Client: The target is a 4-fold beta flower protein from Flavobacteriaceae: MKTKTITILLFLFSFIQLSAQQITLYNKQDKPVAYIDYDEEVTIFLWNGTPVAFLEEDGDDNLIYGFNGKFMGWYEEGAIYDEKGNVVGVQDREDKIRVKIEPIKGIQGITPIRPISLKFAPMKPIWSRYWSSTPLVDFLSFGKRRF

The starting design is a 94-residue minibinder: MSEEEVLELLKVIAKYIRKGAEKAEKEGDLETAKILIDLNYDLAYGEKKGDIEAQKEAIKIMYEYLDEEDKKKAKKALKKLAEKYPEFKEVIFQ

This is the structural model for those sequences.
């Protein structure tokens, strides 16, 4: 009796964990630019499905790294921050204000393997309310590898 | 069509590159692991950029680093890919 109950609860918990885990990232103009896919090693994909970055957990912090191993910024409290602490993107600004029609996502590409070595992150800045002058799409391109 | 089907076959190939890189890293062969990680990135980025030559070069090199079981499985996926896109026939070994 107890063994069957535990098995059922673990099975139900597994079903709950199968729900899609994608978070849209919006630019300053409220356009969807990218998304975080927690089912694909916490990889950040552009809206067209191109992998560009990933999140590395460091304690309670979410560090943004490129596949070149370079630190790019932080994902904190629903926002993407650059090295100066300026906003470069937001996950979901106001879900309850109005329904938003999003363009069709491109087909999700191949999830790259994370680099072996990651550069040390700098000290966290004080988060700014101001937006970076760097567009989110350009910010996310900083992590591309050179051939 | 076939863009989704091609991508799924490339994902199968990338799976074996990933498996090989993880094995090399576990064994402490960091040079091989880095090579395979780089090849996996080239395959992934080349696919989205439409760079078929980068994809073919990555696939061609990966056979040098996969064990025989993974080579056989990757080759099977590659044969299916080449049936749709003959330009991949040149990277099928044997």
């Amino acid at each position: 009796m107890k063994t069957k109950t535990i098995t059922i609860l673990l099975f139900l918990f597994s079903f709950i964990q199968l729900s899609a885990q994608q978070i849209t990232l919006y630019n300053k103009q409220d356009k969807p630019v990218a998304y975080i896919d927690y089912d694909e090693e916490v990889t950040i994909f552009l809206w067209n499905g191109t992998p560009v970055a990933f999140l590395e957990e460091d304690g309670d912090d979410n560090l943004i790294y490129g596949f070149n191993g370079k630190f790019m910024g932080w994902y904190e409290e629903g926002a993407i921050y650059d090295e100066k602490g300026n906003v470069v993107g937001v996950q979901d600004r106001e879900d309850k204000i109005r329904v938003k029609i999003e363009p069709i996502k491109g087909i999700q590409g191949i999830t790259p393997i994370r680099p072996i070595s990651l550069k040390f992150a700098p000290m966290k800045p004080i988060w700014s309310r101001y937006w970076s002058s760097t567009p989110l799409v350009d910010f996310l391109s900083f992590g591309k590898r050179r051939f | 069509m076939s863009e989704e089907e091609v991508l799924e076959l490339l994902k199968v190939i990338a799976k074996y590159i990933r498996k090989g890189a993880e094995k090399a890293e576990k064994e402490g062969d960091l040079e091989t692991a880095k090579i395979l990680i780089d090849l996996n990135y080239d395959l992934a980025y080349g696919e989205k950029k439409g760079d078929i030559e980068a994809q073919k070069e990555a696939i061609k090199i990966m056979y040098e680093y996969l064990d025989e079981e993974d080579k056989k499985k990757a080759k099977k996926a590659l044969k299916k890919l080449a049936e749709k896109y003959p330009e991949f026939k040149e990277v099928i070994f044997q």

Where do they meet?

Consultant: The binder's first two helices lie against target loops, chiefly the stretch from I107 to I116, along with E41, F67 and K144 to F147. Every structure and outcome here is computed, with no experimental check. Each variant is compared with its parent, the best design so far.

Client: Can I order A to L at position 44 without losing binding?

Consultant: No, predicted binding drops sharply. Binder A44, on helix 2, packs against target I110, and with leucine there is no reliable bound structure. The larger side chain probably doesn't fit.

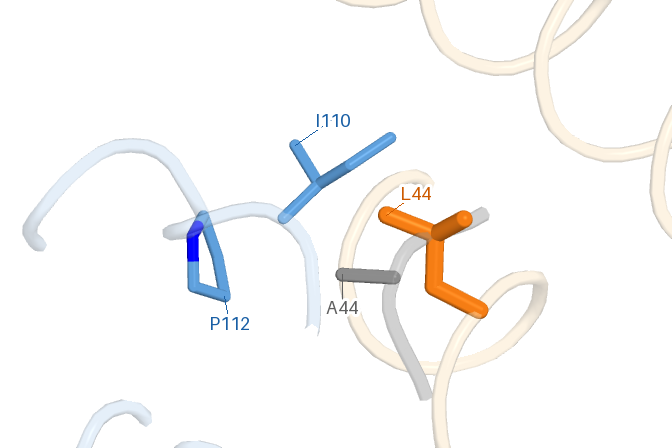
A to L at position 44 near target I110 and P112, with the old side chain gray, the new one orange and target residues blue. These views use one predicted model apiece and draw its polar contacts as dashes; the text follows the consensus of the predictions, so the two can differ.

Client: Good or bad for binding: F to Y at position 93?

Consultant: Good, in the prediction, so this variant becomes the parent. Neither residue makes lasting target contact from this binder loop, so the contacts don't explain the gain.

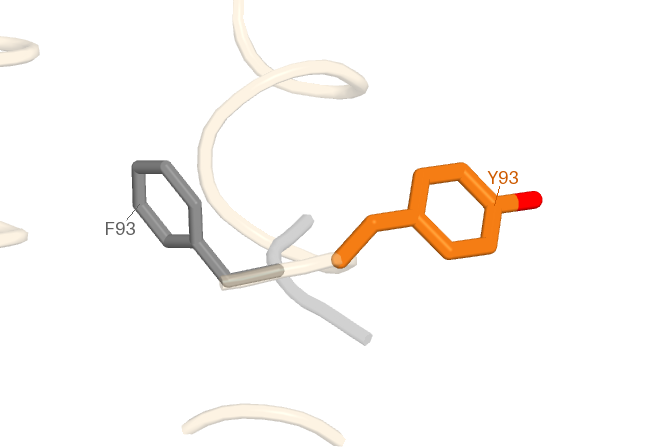
F to Y at position 93, with no target residue close enough to draw.

Client: How does D to G at position 70 affect the bound state?

Consultant: It is predicted to be destabilised. Neither residue, on helix 4, engages the target, but binder Y41 loses a hydrogen bond to the backbone of target F67. Any effect is presumably indirect.

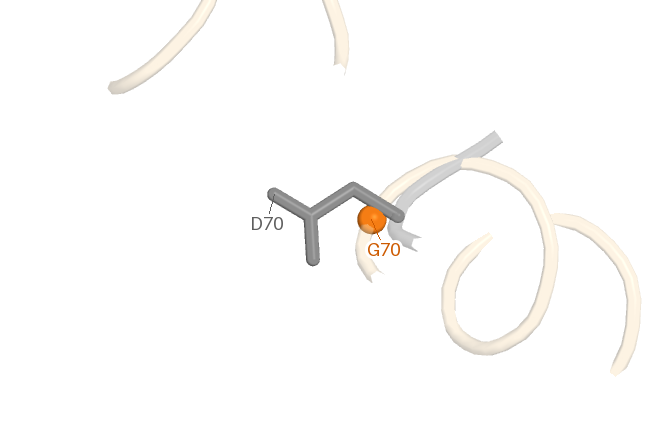
D to G at position 70, with no target residue nearby.

Client: Does I to E at position 37 increase binding, decrease it or leave it unchanged?

Consultant: The computed binding decreases greatly. Both residues lie against target I113 and I116 from helix 2, but glutamate brings a charge to a greasy patch, which is probably costly. Binder A44 gains contact with target P112, while binder Y41 loses hydrogen bonds to the backbone of target F67 and I113.

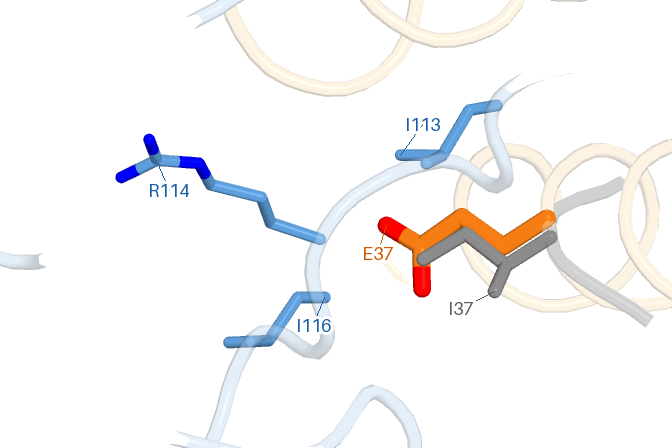
I to E at position 37, beside target I113, R114 and I116.

Client: Does the variant with A to E at position 14 hold on more tightly?

Consultant: Seemingly not; its modelled grip loosens drastically. Binder A14, on helix 1, only grazes target I110, yet glutamate leaves the binder without a dependable placement. A longer, charged side chain likely has neither room nor enough water there.

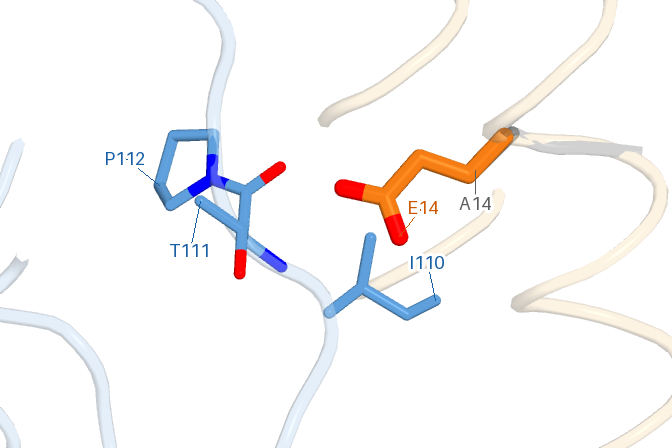
A to E at position 14, overlaid on the parent's pose near target I110, T111 and P112.

Client: Weaker or stronger: the binder with A to G at position 21?

Consultant: Much weaker, as predicted. Alanine's light touch on target I113 disappears, although binder A44 picks up target P112. Glycine may also loosen helix 1, since it makes the backbone more flexible.

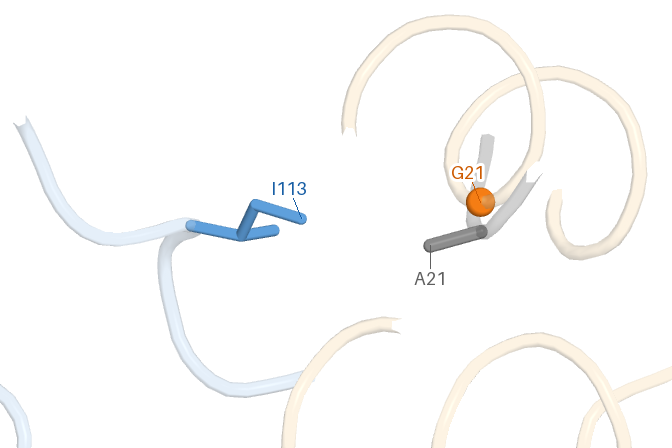
A to G at position 21, near target I113.

Client: Can I safely order L to D at position 7?

Consultant: No, expect a steep fall in binding. Binder L7 rests on target I110 from helix 1, and with aspartate no convincing complex emerges. A short, charged group seems a poor replacement for that hydrophobic contact.

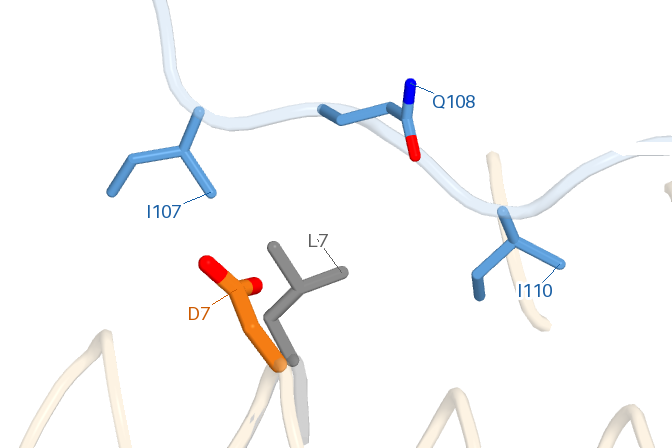
L to D at position 7, overlaid on the parent's pose near target I107, Q108 and I110.

Client: Is K to A at position 11 good or bad for binding?

Consultant: Very bad, by the prediction. Binder K11 reaches from helix 1 to hydrogen-bond with the backbone of target Q108. Alanine's side chain cannot do that, and the binder's placement becomes uncertain.

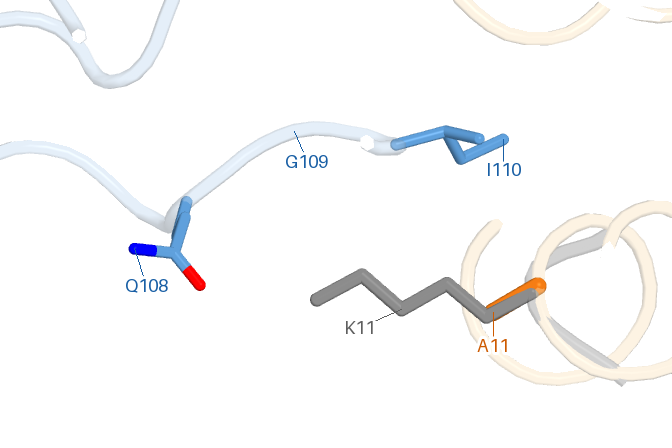
K to A at position 11, overlaid on the parent's pose near target Q108, G109 and I110.

Client: How would you characterise the impact of L to P at position 7?

Consultant: The modelled bound state is severely destabilised. As with aspartate, no trustworthy structure results. Both substitutions remove the leucine that covers target I110, and proline may additionally distort the helix.

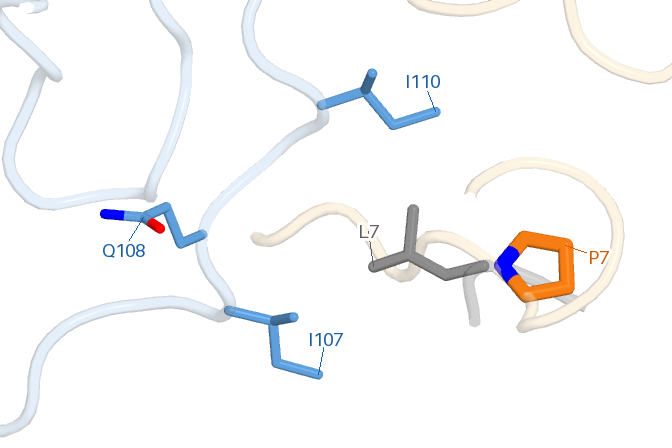
L to P at position 7, near target I107, Q108 and I110.

Client: How would you classify binding with K to L at position 11?

Consultant: Greatly decreased, in the prediction, with no well-defined complex. Leucine offers more bulk than alanine, but neither side chain can bond to the backbone of target Q108. That suggests lysine's long reach and charged tip matter.

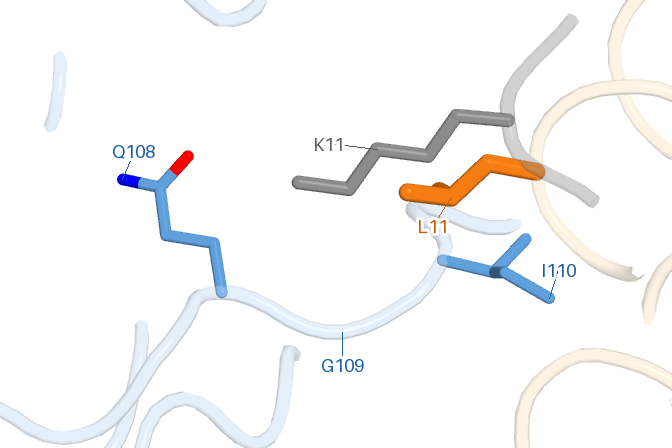
K to L at position 11, near target Q108, G109 and I110.

Client: Does L to Y at position 30 give a tighter hold?

Consultant: Seemingly not; the predicted grip loosens. Both residues merely brush target I116 from helix 2. The aromatic ring adds no real packing, and the contacts leave the decline unexplained.

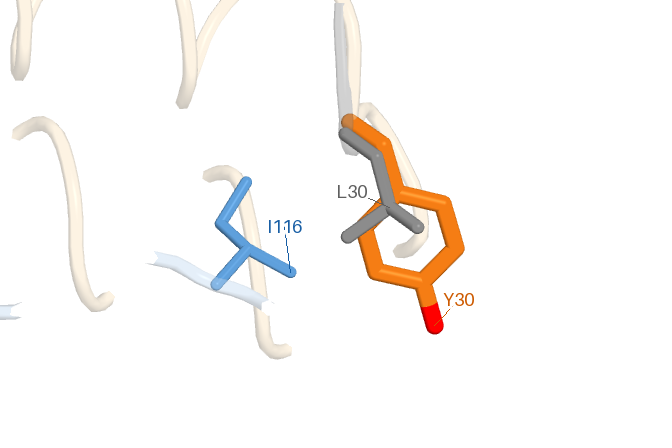
L to Y at position 30, near target I116.

Client: Weaker or stronger with I to K at position 61?

Consultant: Stronger, as computed, and this becomes the parent, keeping Y93. Neither residue has a steady target contact from helix 3, but the interface shifts. Binder L43 now packs against target I110, and binder K48 hydrogen-bonds to the backbone of target N48. Binder Y41 gains packing on target F67 while losing hydrogen bonds to the backbone of F67 and I113, and binder Y45 leaves target P112. The substitution may subtly reposition helix 2.

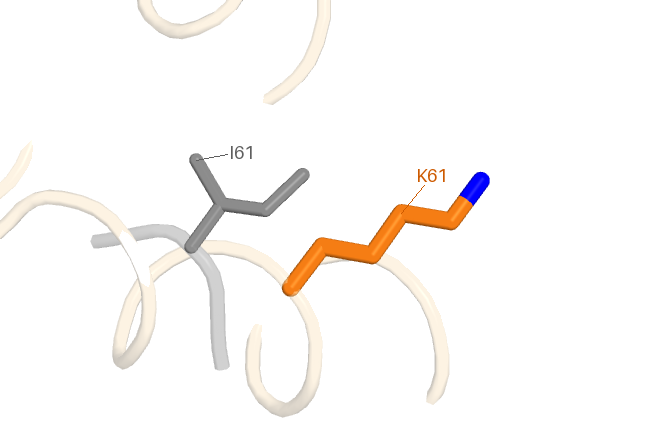
I to K at position 61, with no target residue close enough to draw.

Client: Can I order D to S at position 67 without worrying?

Consultant: Yes, predicted binding holds about steady, and the parent stays. This binder loop position has no lasting target contact with either residue, so its charge appears dispensable.

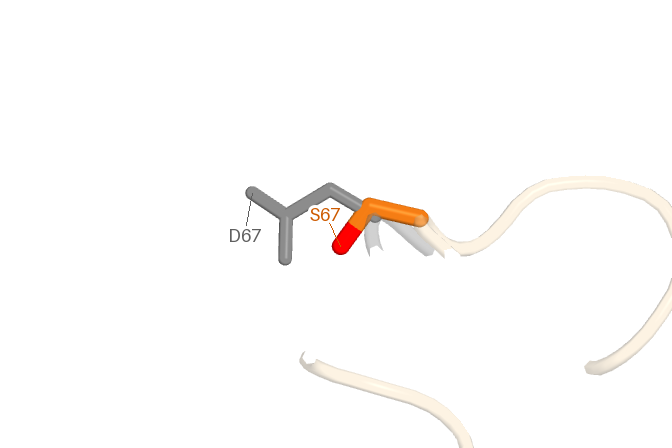
D to S at position 67, with no target residue nearby.

Client: Good or bad on the current parent: D to G at position 70?

Consultant: Neither; predicted binding is about the same, so it isn't kept. The position still makes no steady target contact, though binder N40 loses a hydrogen bond to the backbone of target I113. The earlier penalty seems to depend on the parent.

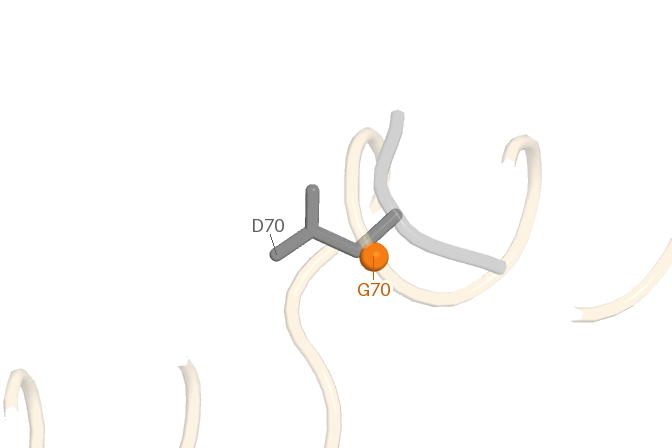
D to G at position 70, again with no target residue nearby.

Client: What does K to E at position 72 do to the bound state?

Consultant: The modelled state is essentially unaltered, and the parent stays. Neither residue engages the target from helix 4, which probably explains why reversing the charge is tolerated.

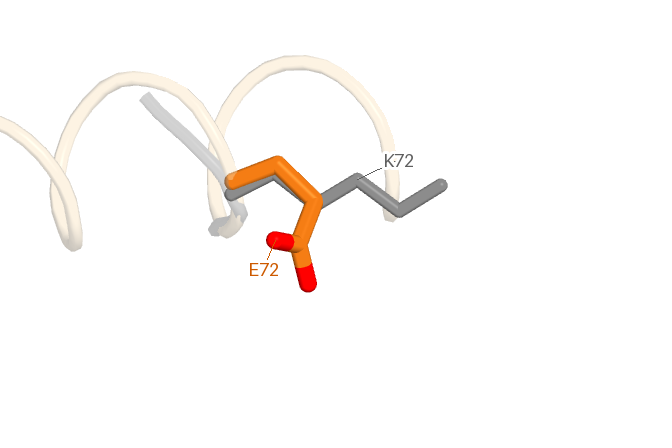
K to E at position 72, with no target residue close enough to draw.

Client: Which design comes out best?

Consultant: The one with F to Y at position 93 and I to K at position 61. It is predicted to bind far better than the start, with a confidently modelled interface: MSEEEVLELLKVIAKYIRKGAEKAEKEGDLETAKILIDLNYDLAYGEKKGDIEAQKEAIKKMYEYLDEEDKKKAKKALKKLAEKYPEFKEVIYQ

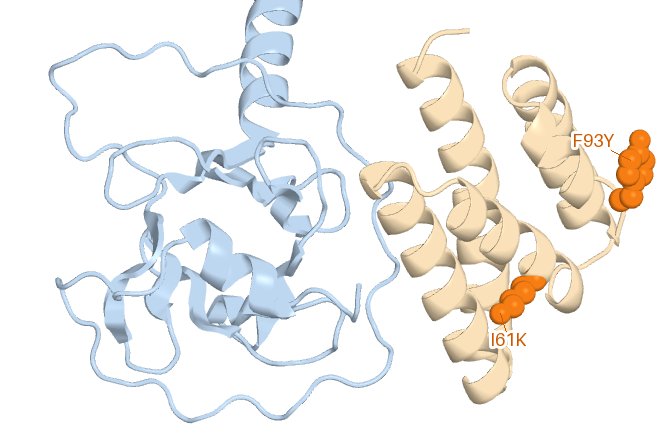
The final complex, with the target pale blue, the binder pale orange and the substituted side chains as orange spheres.

Client: What does this target want from a binder?

Consultant: The predictions favor hydrophobic cover for its loop isoleucines, with binder L7 on target I110 and binder I37 on target I113 and I116. They favor small alanines at binder positions 14, 21 and 44, and lysine at 11 to reach the backbone of target Q108.

The final model also has salt bridges from binder R18 to target E41 and binder D38 to target R145. Binder Y41 packs against target F67, P112 and R145, and binder K48 bonds to the backbone of target N48 and I107. No variant tests these directly.

The predictions argue against acidic residues at binder positions 7, 14 and 37, proline at 7, glycine at 21, nonpolar replacements at 11 and extra bulk at 30 or 44. Positions away from the target deserve attention too, since both predicted gains arise there.